# Side-chain changes in a nanobody against an archaeal eL8-family protein

The target is an archaeal ribosomal protein eL8/eL30/eS12/Gadd45 domain-containing protein.

Target sequence: MAKKKDVGEELKVLRQKVQDGKAIVGKERVLKQLKSGTLSKVFLSSNCPEKVKEDIQYYAQLAKIPVIELEQNNVELGLFCKKNYFISVVGSIGE

Starting nanobody (both chains numbered sequentially): QVQLQESGGGLVQAGGSLRLSCAASGNISDIDSLGWYRQAPGKEREFVAAIQRNGSAGYADSVKGRFTISRDNAKNTVYLQMNSLKPEDTAVYYCASIDGLYWGQGTQVTVSS

All structures and effects on binding described here are computed predictions, not laboratory measurements.

## The CDR loops and the target helices

The first variant changes the binder's Asp99 to Tyr in CDR3, where the aspartate rests against target Leu11 and forms a salt bridge with Arg15. Predicted binding is sharply reduced, and the starting design remains the current lead. No reliable complex emerges, so lost charge pairing and added bulk are only possible causes.

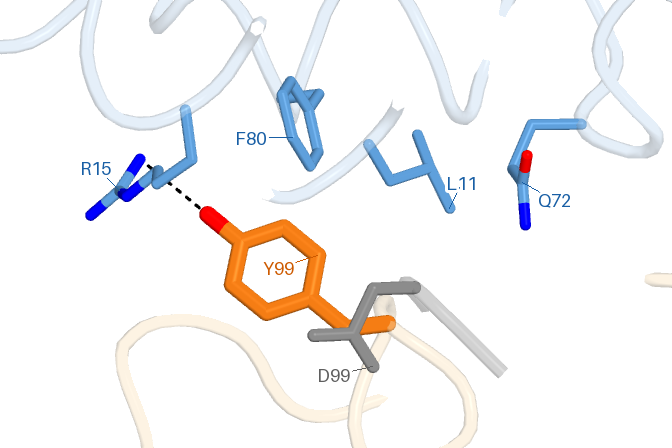
Asp99 to Tyr, with the old side chain in gray, the new one in orange, and target Leu11, Arg15, Gln72 and Phe80 in blue. Throughout, dashed lines are the polar contacts of just the one model drawn; the text follows the consensus of the predictions, so the two can differ.

In CDR1, Ser33 to Ile replaces a residue that only grazes target Leu79. The change is computed to be favorable and is kept. Isoleucine packs against target Leu79 and Phe80, probably covering this hydrophobic patch better than a small polar residue can.

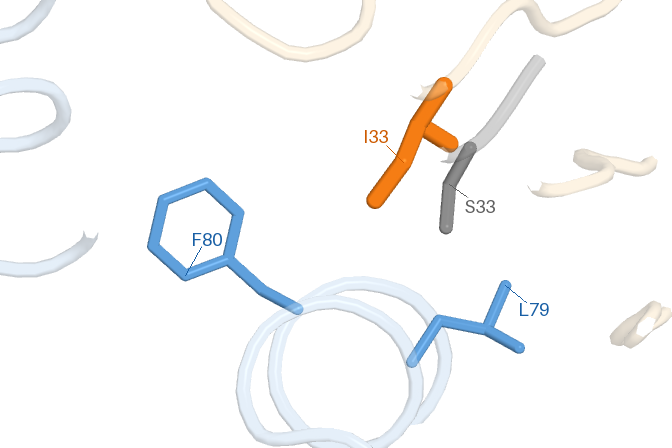
Ser33 to Ile, with target Leu79 and Phe80.

Asp30 to Glu lengthens a CDR1 side chain in marginal contact with target Arg15. Predicted binding is essentially unchanged, and Asp30 stays. The glutamate makes a backbone hydrogen bond to that arginine, but its longer reach yields no salt bridge.

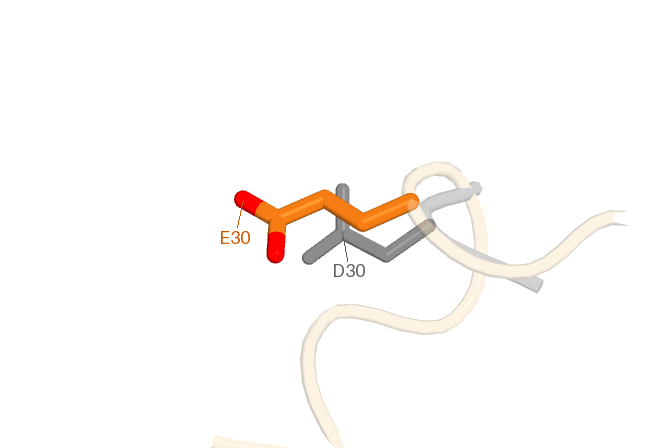
Asp30 to Glu, with no target residue close enough to draw.

Ser56 to Gly removes a CDR2 side chain at the edge of target Leu79. This variant outperforms the current lead in silico and replaces it. The glycine is just as peripheral, so the contacts do not explain the gain.

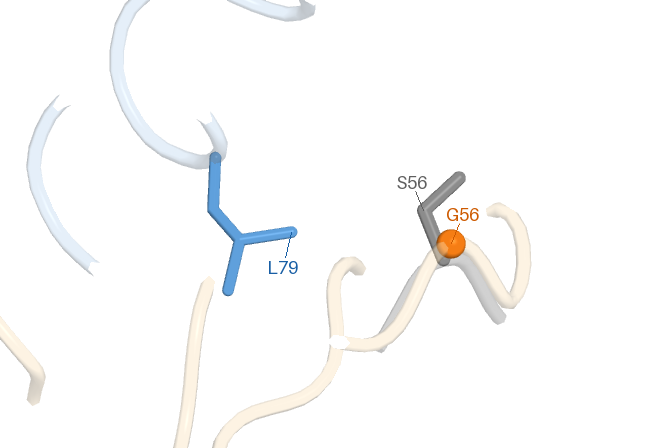
Ser56 to Gly, with target Leu79.

## CDR3 near target Gln72 and Glu76

Ile98 to Pro alters a binder residue that lies against target Glu76 and Phe80 and hydrogen-bonds through its backbone to Gln72. The calculation strongly disfavors the change, which is dropped. The binder can no longer be placed with confidence. Proline lacks an amide hydrogen and restricts the backbone, either of which could disrupt this part of the loop.

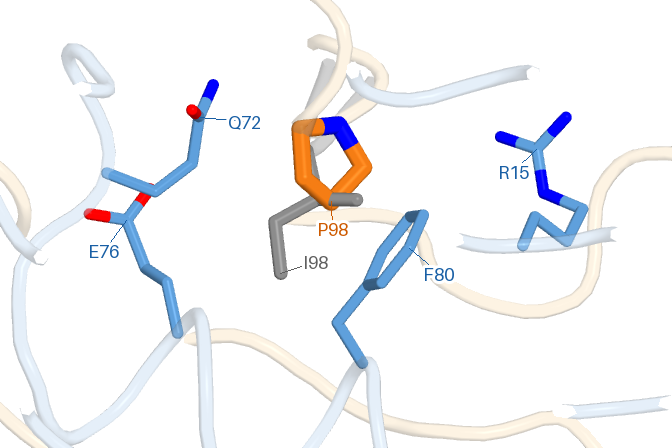
Ile98 to Pro, with target Arg15, Gln72, Glu76 and Phe80.

Gly100 to His adds a side chain where the binder only brushes target Gln72. Predicted binding is improved, and the change is carried forward. The histidine hydrogen-bonds to target Glu71 and Glu76 and packs against Glu71 and Gln72. Its polar ring appears to suit this acidic patch, outweighing the loss of contact between binder Ile33 and target Phe80.

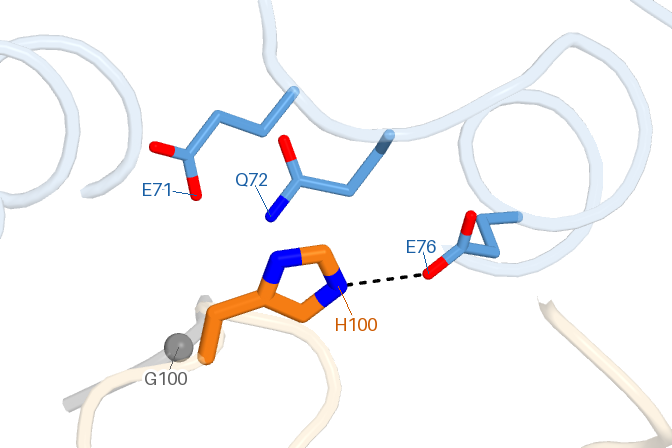
Gly100 to His, with target Glu71, Gln72 and Glu76.

## CDR2 around target Leu79

Binder Gln52 packs against target Leu79 and hydrogen-bonds to its backbone. Changing Gln52 to Phe is computed to be highly unfavorable, so glutamine is retained. The ring contacts target Leu79 and Lys82, but the hydrogen bond disappears, as does the salt bridge from binder Asp32 to target Lys82. Nonpolar packing seems a poor exchange for these polar links.

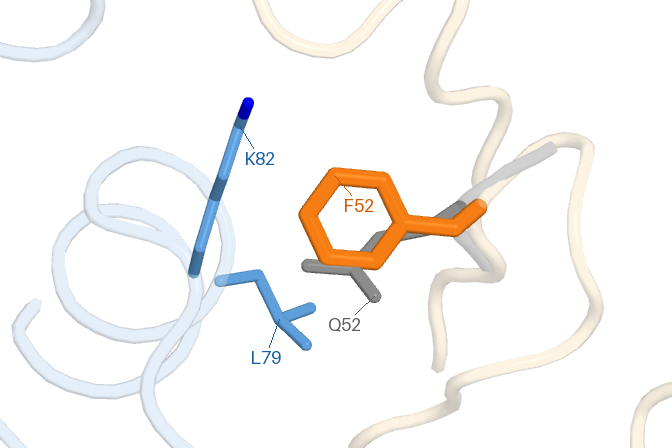
Gln52 to Phe, with target Leu79 and Lys82.

Gly58 to Gln enlarges a binder residue that scarcely reaches target Val75 and Leu79. The variant underperforms in silico and is set aside. Glutamine gains packing on target Val75 and a hydrogen bond to the backbone of target Asn84, so the contacts alone do not account for the decline.

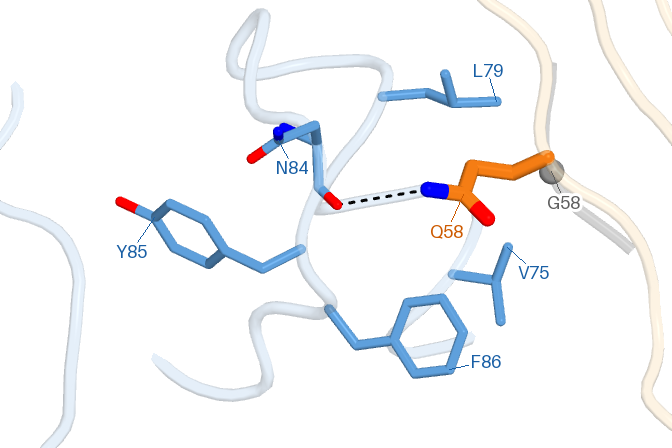
Gly58 to Gln, with target Val75, Leu79, Asn84, Tyr85 and Phe86.

## CDR1 and CDR3 between the N-terminal helix and Gln72 of the target

Asp30 to Ser removes a charge from CDR1 at a point of faint contact with target Arg15. Predicted binding stays about the same, and the change is not adopted. Serine touches the arginine just as lightly, suggesting that the charge contributes little in this lead.

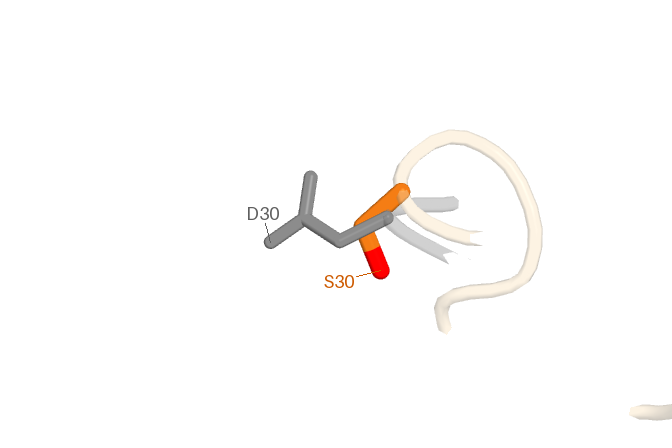
Asp30 to Ser, with no target residue near enough to show.

His100 to Ser replaces the CDR3 ring that hydrogen-bonds to target Glu71 and Glu76 and leans on Glu71 and Gln72. Predicted binding is greatly reduced, and histidine stays. Like the original glycine, serine merely skims target Gln72 and is probably too short to bridge the glutamates.

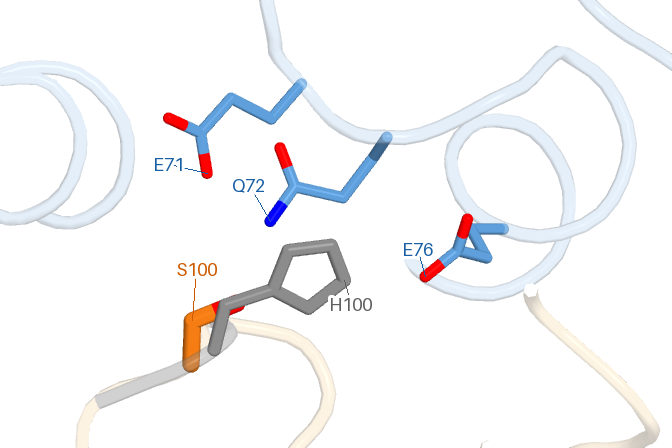
His100 to Ser, with target Glu71, Gln72 and Glu76.

Leu101 to Glu introduces an acid where CDR3 lightly touches target Lys4. The calculation is about neutral on this change, and leucine remains. Glutamate finds no lasting partner, and binder His100 stops packing against target Gln72, apparently at little cost.

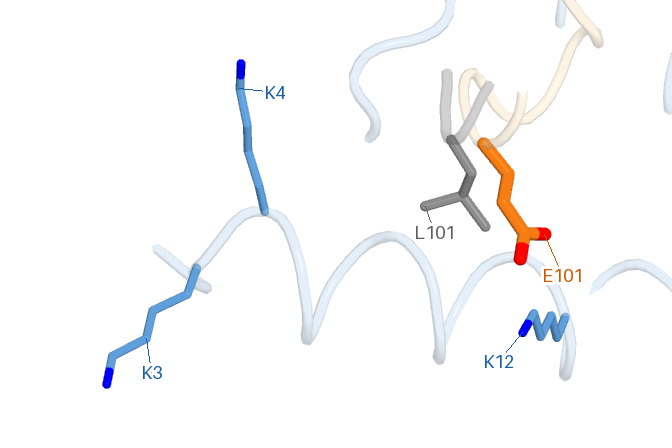
Leu101 to Glu, with target Lys3, Lys4 and Lys12.

Asp99 to Tyr is now made in the current lead, where the binder's aspartate only grazes target Leu11 and Gln72. Predicted binding is roughly unchanged, and the variant is not kept. Tyrosine packs against target Leu11, Lys12, Arg15 and Phe80. Binder Asp30 gains a salt bridge to target Lys12, while binder Ile33 loses its packing on target Leu79. The same change may cost less than before because Asp99 no longer has a salt bridge to lose.

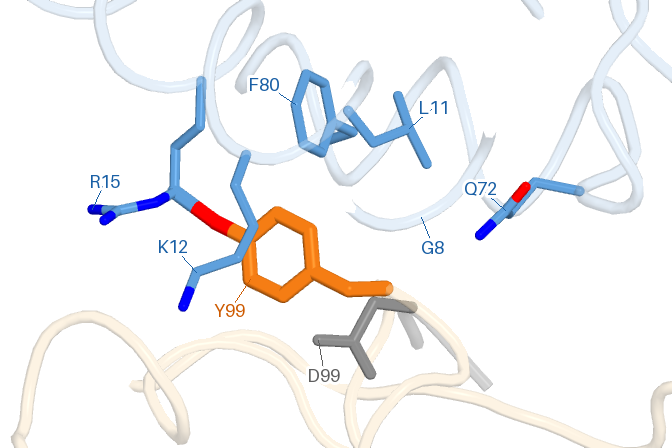
Asp99 to Tyr, with target Gly8, Leu11, Lys12, Arg15, Gln72 and Phe80.

Asp99 to Thr puts a small, neutral, branched residue at the same site, beside target Leu11 and Gln72. The calculation favors this variant, which becomes the current lead. Threonine hydrogen-bonds through its backbone to target Gln72. Target Lys12 gains a salt bridge from binder Asp30 and packing from binder Leu101, although binder Ile33 no longer packs against target Leu79. The benefit may come largely from how the neighboring loops settle.

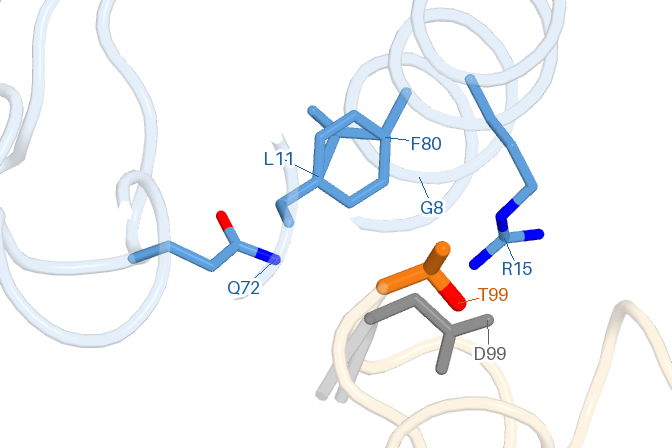
Asp99 to Thr, with target Gly8, Leu11, Arg15, Gln72 and Phe80.

Binder Leu101 now lies against target Lys5, Gly8 and Lys12. Changing Leu101 to Asp is computed to be unfavorable, and leucine is retained. The aspartate forms a salt bridge with target Lys12, but binder Asp30 loses its own, and binder Ile98 loses its packing on target Phe80. Binder Ile33 regains target Leu79, and binder Arg45 is no longer near the like charge of target Lys4. On balance, the variant seems to swap one salt bridge for another while giving up useful packing.

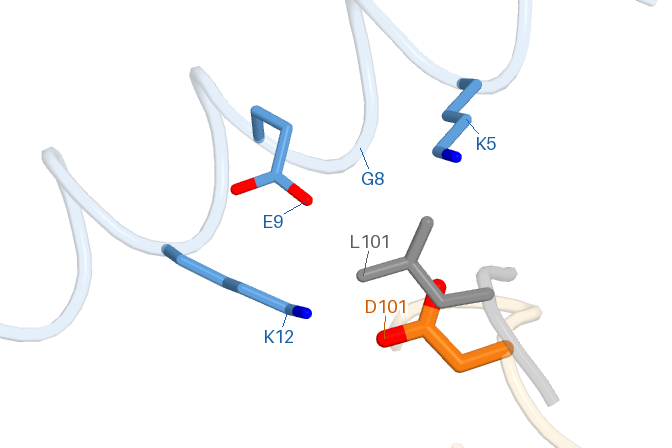
Leu101 to Asp, with target Lys5, Gly8, Glu9 and Lys12.

## The surface at target Leu79 and Lys82

Ala50 to Trp places a large ring in CDR2, where alanine makes slight contact with target Leu79. The variant underperforms badly in silico and is discarded. No dependable binding arrangement is found, possibly because the site has no room for tryptophan.

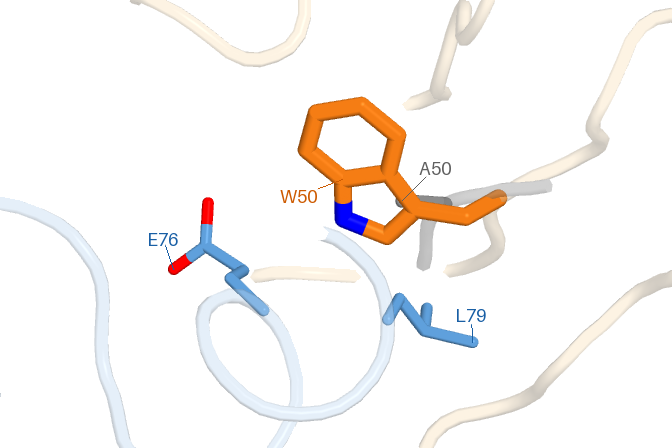
Ala50 to Trp, with target Glu76 and Leu79.

Asp32 to Ile substitutes a hydrophobic residue for the CDR1 acid paired with target Lys82. Predicted binding is reduced, so Asp32 stays. Isoleucine makes no stable contact with the target, which points to the lost salt bridge as the cause.

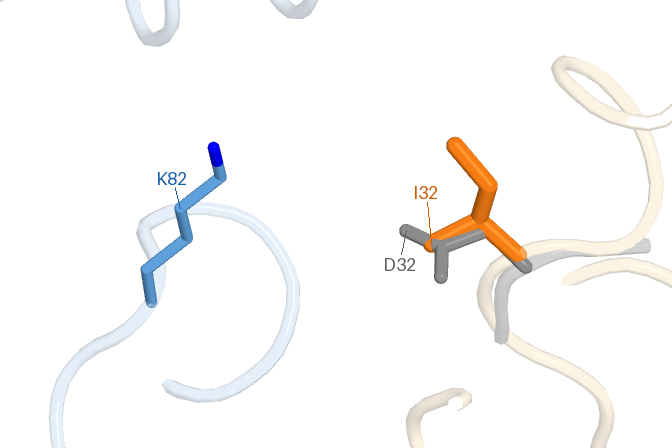
Asp32 to Ile, with target Lys82.

## The helix face at target Lys12 and Arg15

Asp30 to Ser is applied to the current lead, in which this CDR1 aspartate pairs with target Lys12. The change is disfavored by the calculation and is dropped. Serine makes a backbone hydrogen bond to target Arg15, and binder Arg45 is no longer close to target Lys4, but the salt bridge is gone. Its loss probably explains why a previously neutral change now carries a cost.

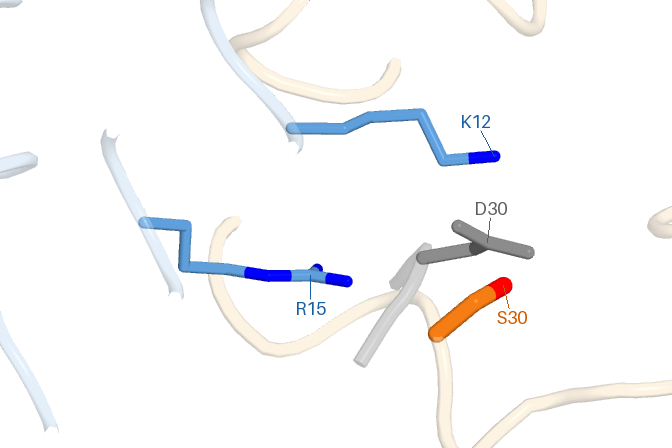
Asp30 to Ser, with target Lys12 and Arg15.

Leu101 to Asn exchanges the CDR3 leucine resting on target Lys5, Gly8 and Lys12 for a polar residue of similar size. This variant underperforms in silico and is not adopted. Asparagine holds no steady contact, and binder Asp30 loses its salt bridge to target Lys12, though binder Arg45 again leaves target Lys4. Leucine seems to matter once it is seated on this helix, which it was not when glutamate was tolerated.

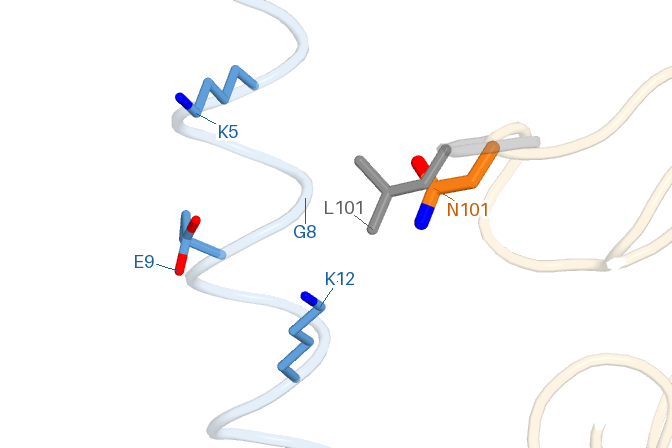
Leu101 to Asn, with target Lys5, Gly8, Glu9 and Lys12.

Ser29 to Ile alters a CDR1 residue whose backbone hydrogen-bonds to target Arg15. Predicted binding is effectively unchanged, and serine is kept. Isoleucine packs against the arginine instead, in what looks like an even trade.

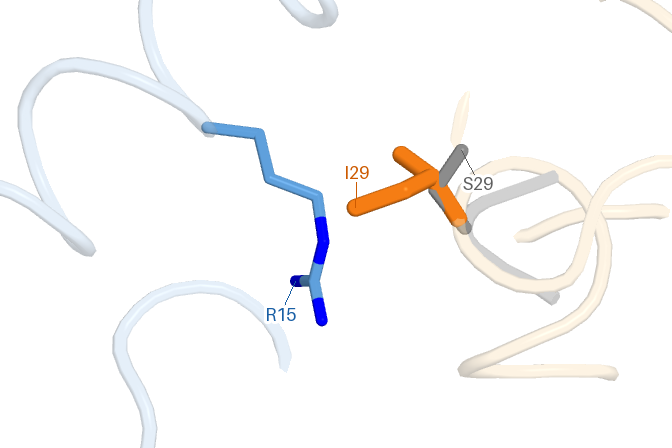
Ser29 to Ile, with target Arg15.

## The interface as a whole

The best design combines Ser33 to Ile, Ser56 to Gly, Gly100 to His and Asp99 to Thr. Its predicted binding is greatly improved over the start, and its interface is modelled with confidence.

Final sequence: QVQLQESGGGLVQAGGSLRLSCAASGNISDIDILGWYRQAPGKEREFVAAIQRNGGAGYADSVKGRFTISRDNAKNTVYLQMNSLKPEDTAVYYCASITHLYWGQGTQVTVSS

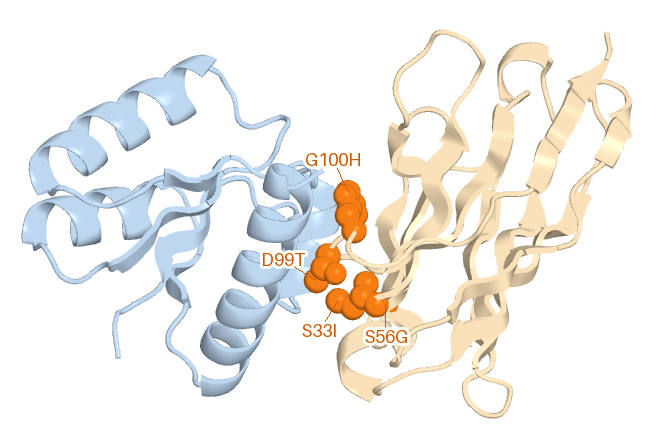
The final complex, with the target in pale blue, the binder in pale orange and the side chains that differ from the start as orange spheres.

The predictions favor a CDR3 that serves both the acidic patch and the N-terminal helix of the target. Binder His100 supplies a polar ring that reaches target Glu71 and Glu76. Binder Ile98 and the compact Thr99 offer backbone hydrogen bonds to target Gln72, while binder Leu101 lays a nonpolar side chain along target Lys5, Gly8 and Lys12.

Around this loop, the calculation prefers acids at binder positions 30 and 32, facing target Lys12 and Lys82, and a glutamine at binder position 52 that hydrogen-bonds to the backbone of target Leu79. It also favors small residues at binder positions 50, 56 and 58, and isoleucine at 33, although that residue's initial packing does not persist. Framework Tyr37 contacts target Glu76 and framework Phe47 covers target Val75 and Glu76, but neither is varied.

The predictions argue against proline at binder position 98, bulky aromatics at 50 or 52, small residues at 100, and polar replacements for a well-seated Leu101. Extra contacts alone do not ensure better predicted binding, particularly when they displace an existing hydrogen bond or salt bridge.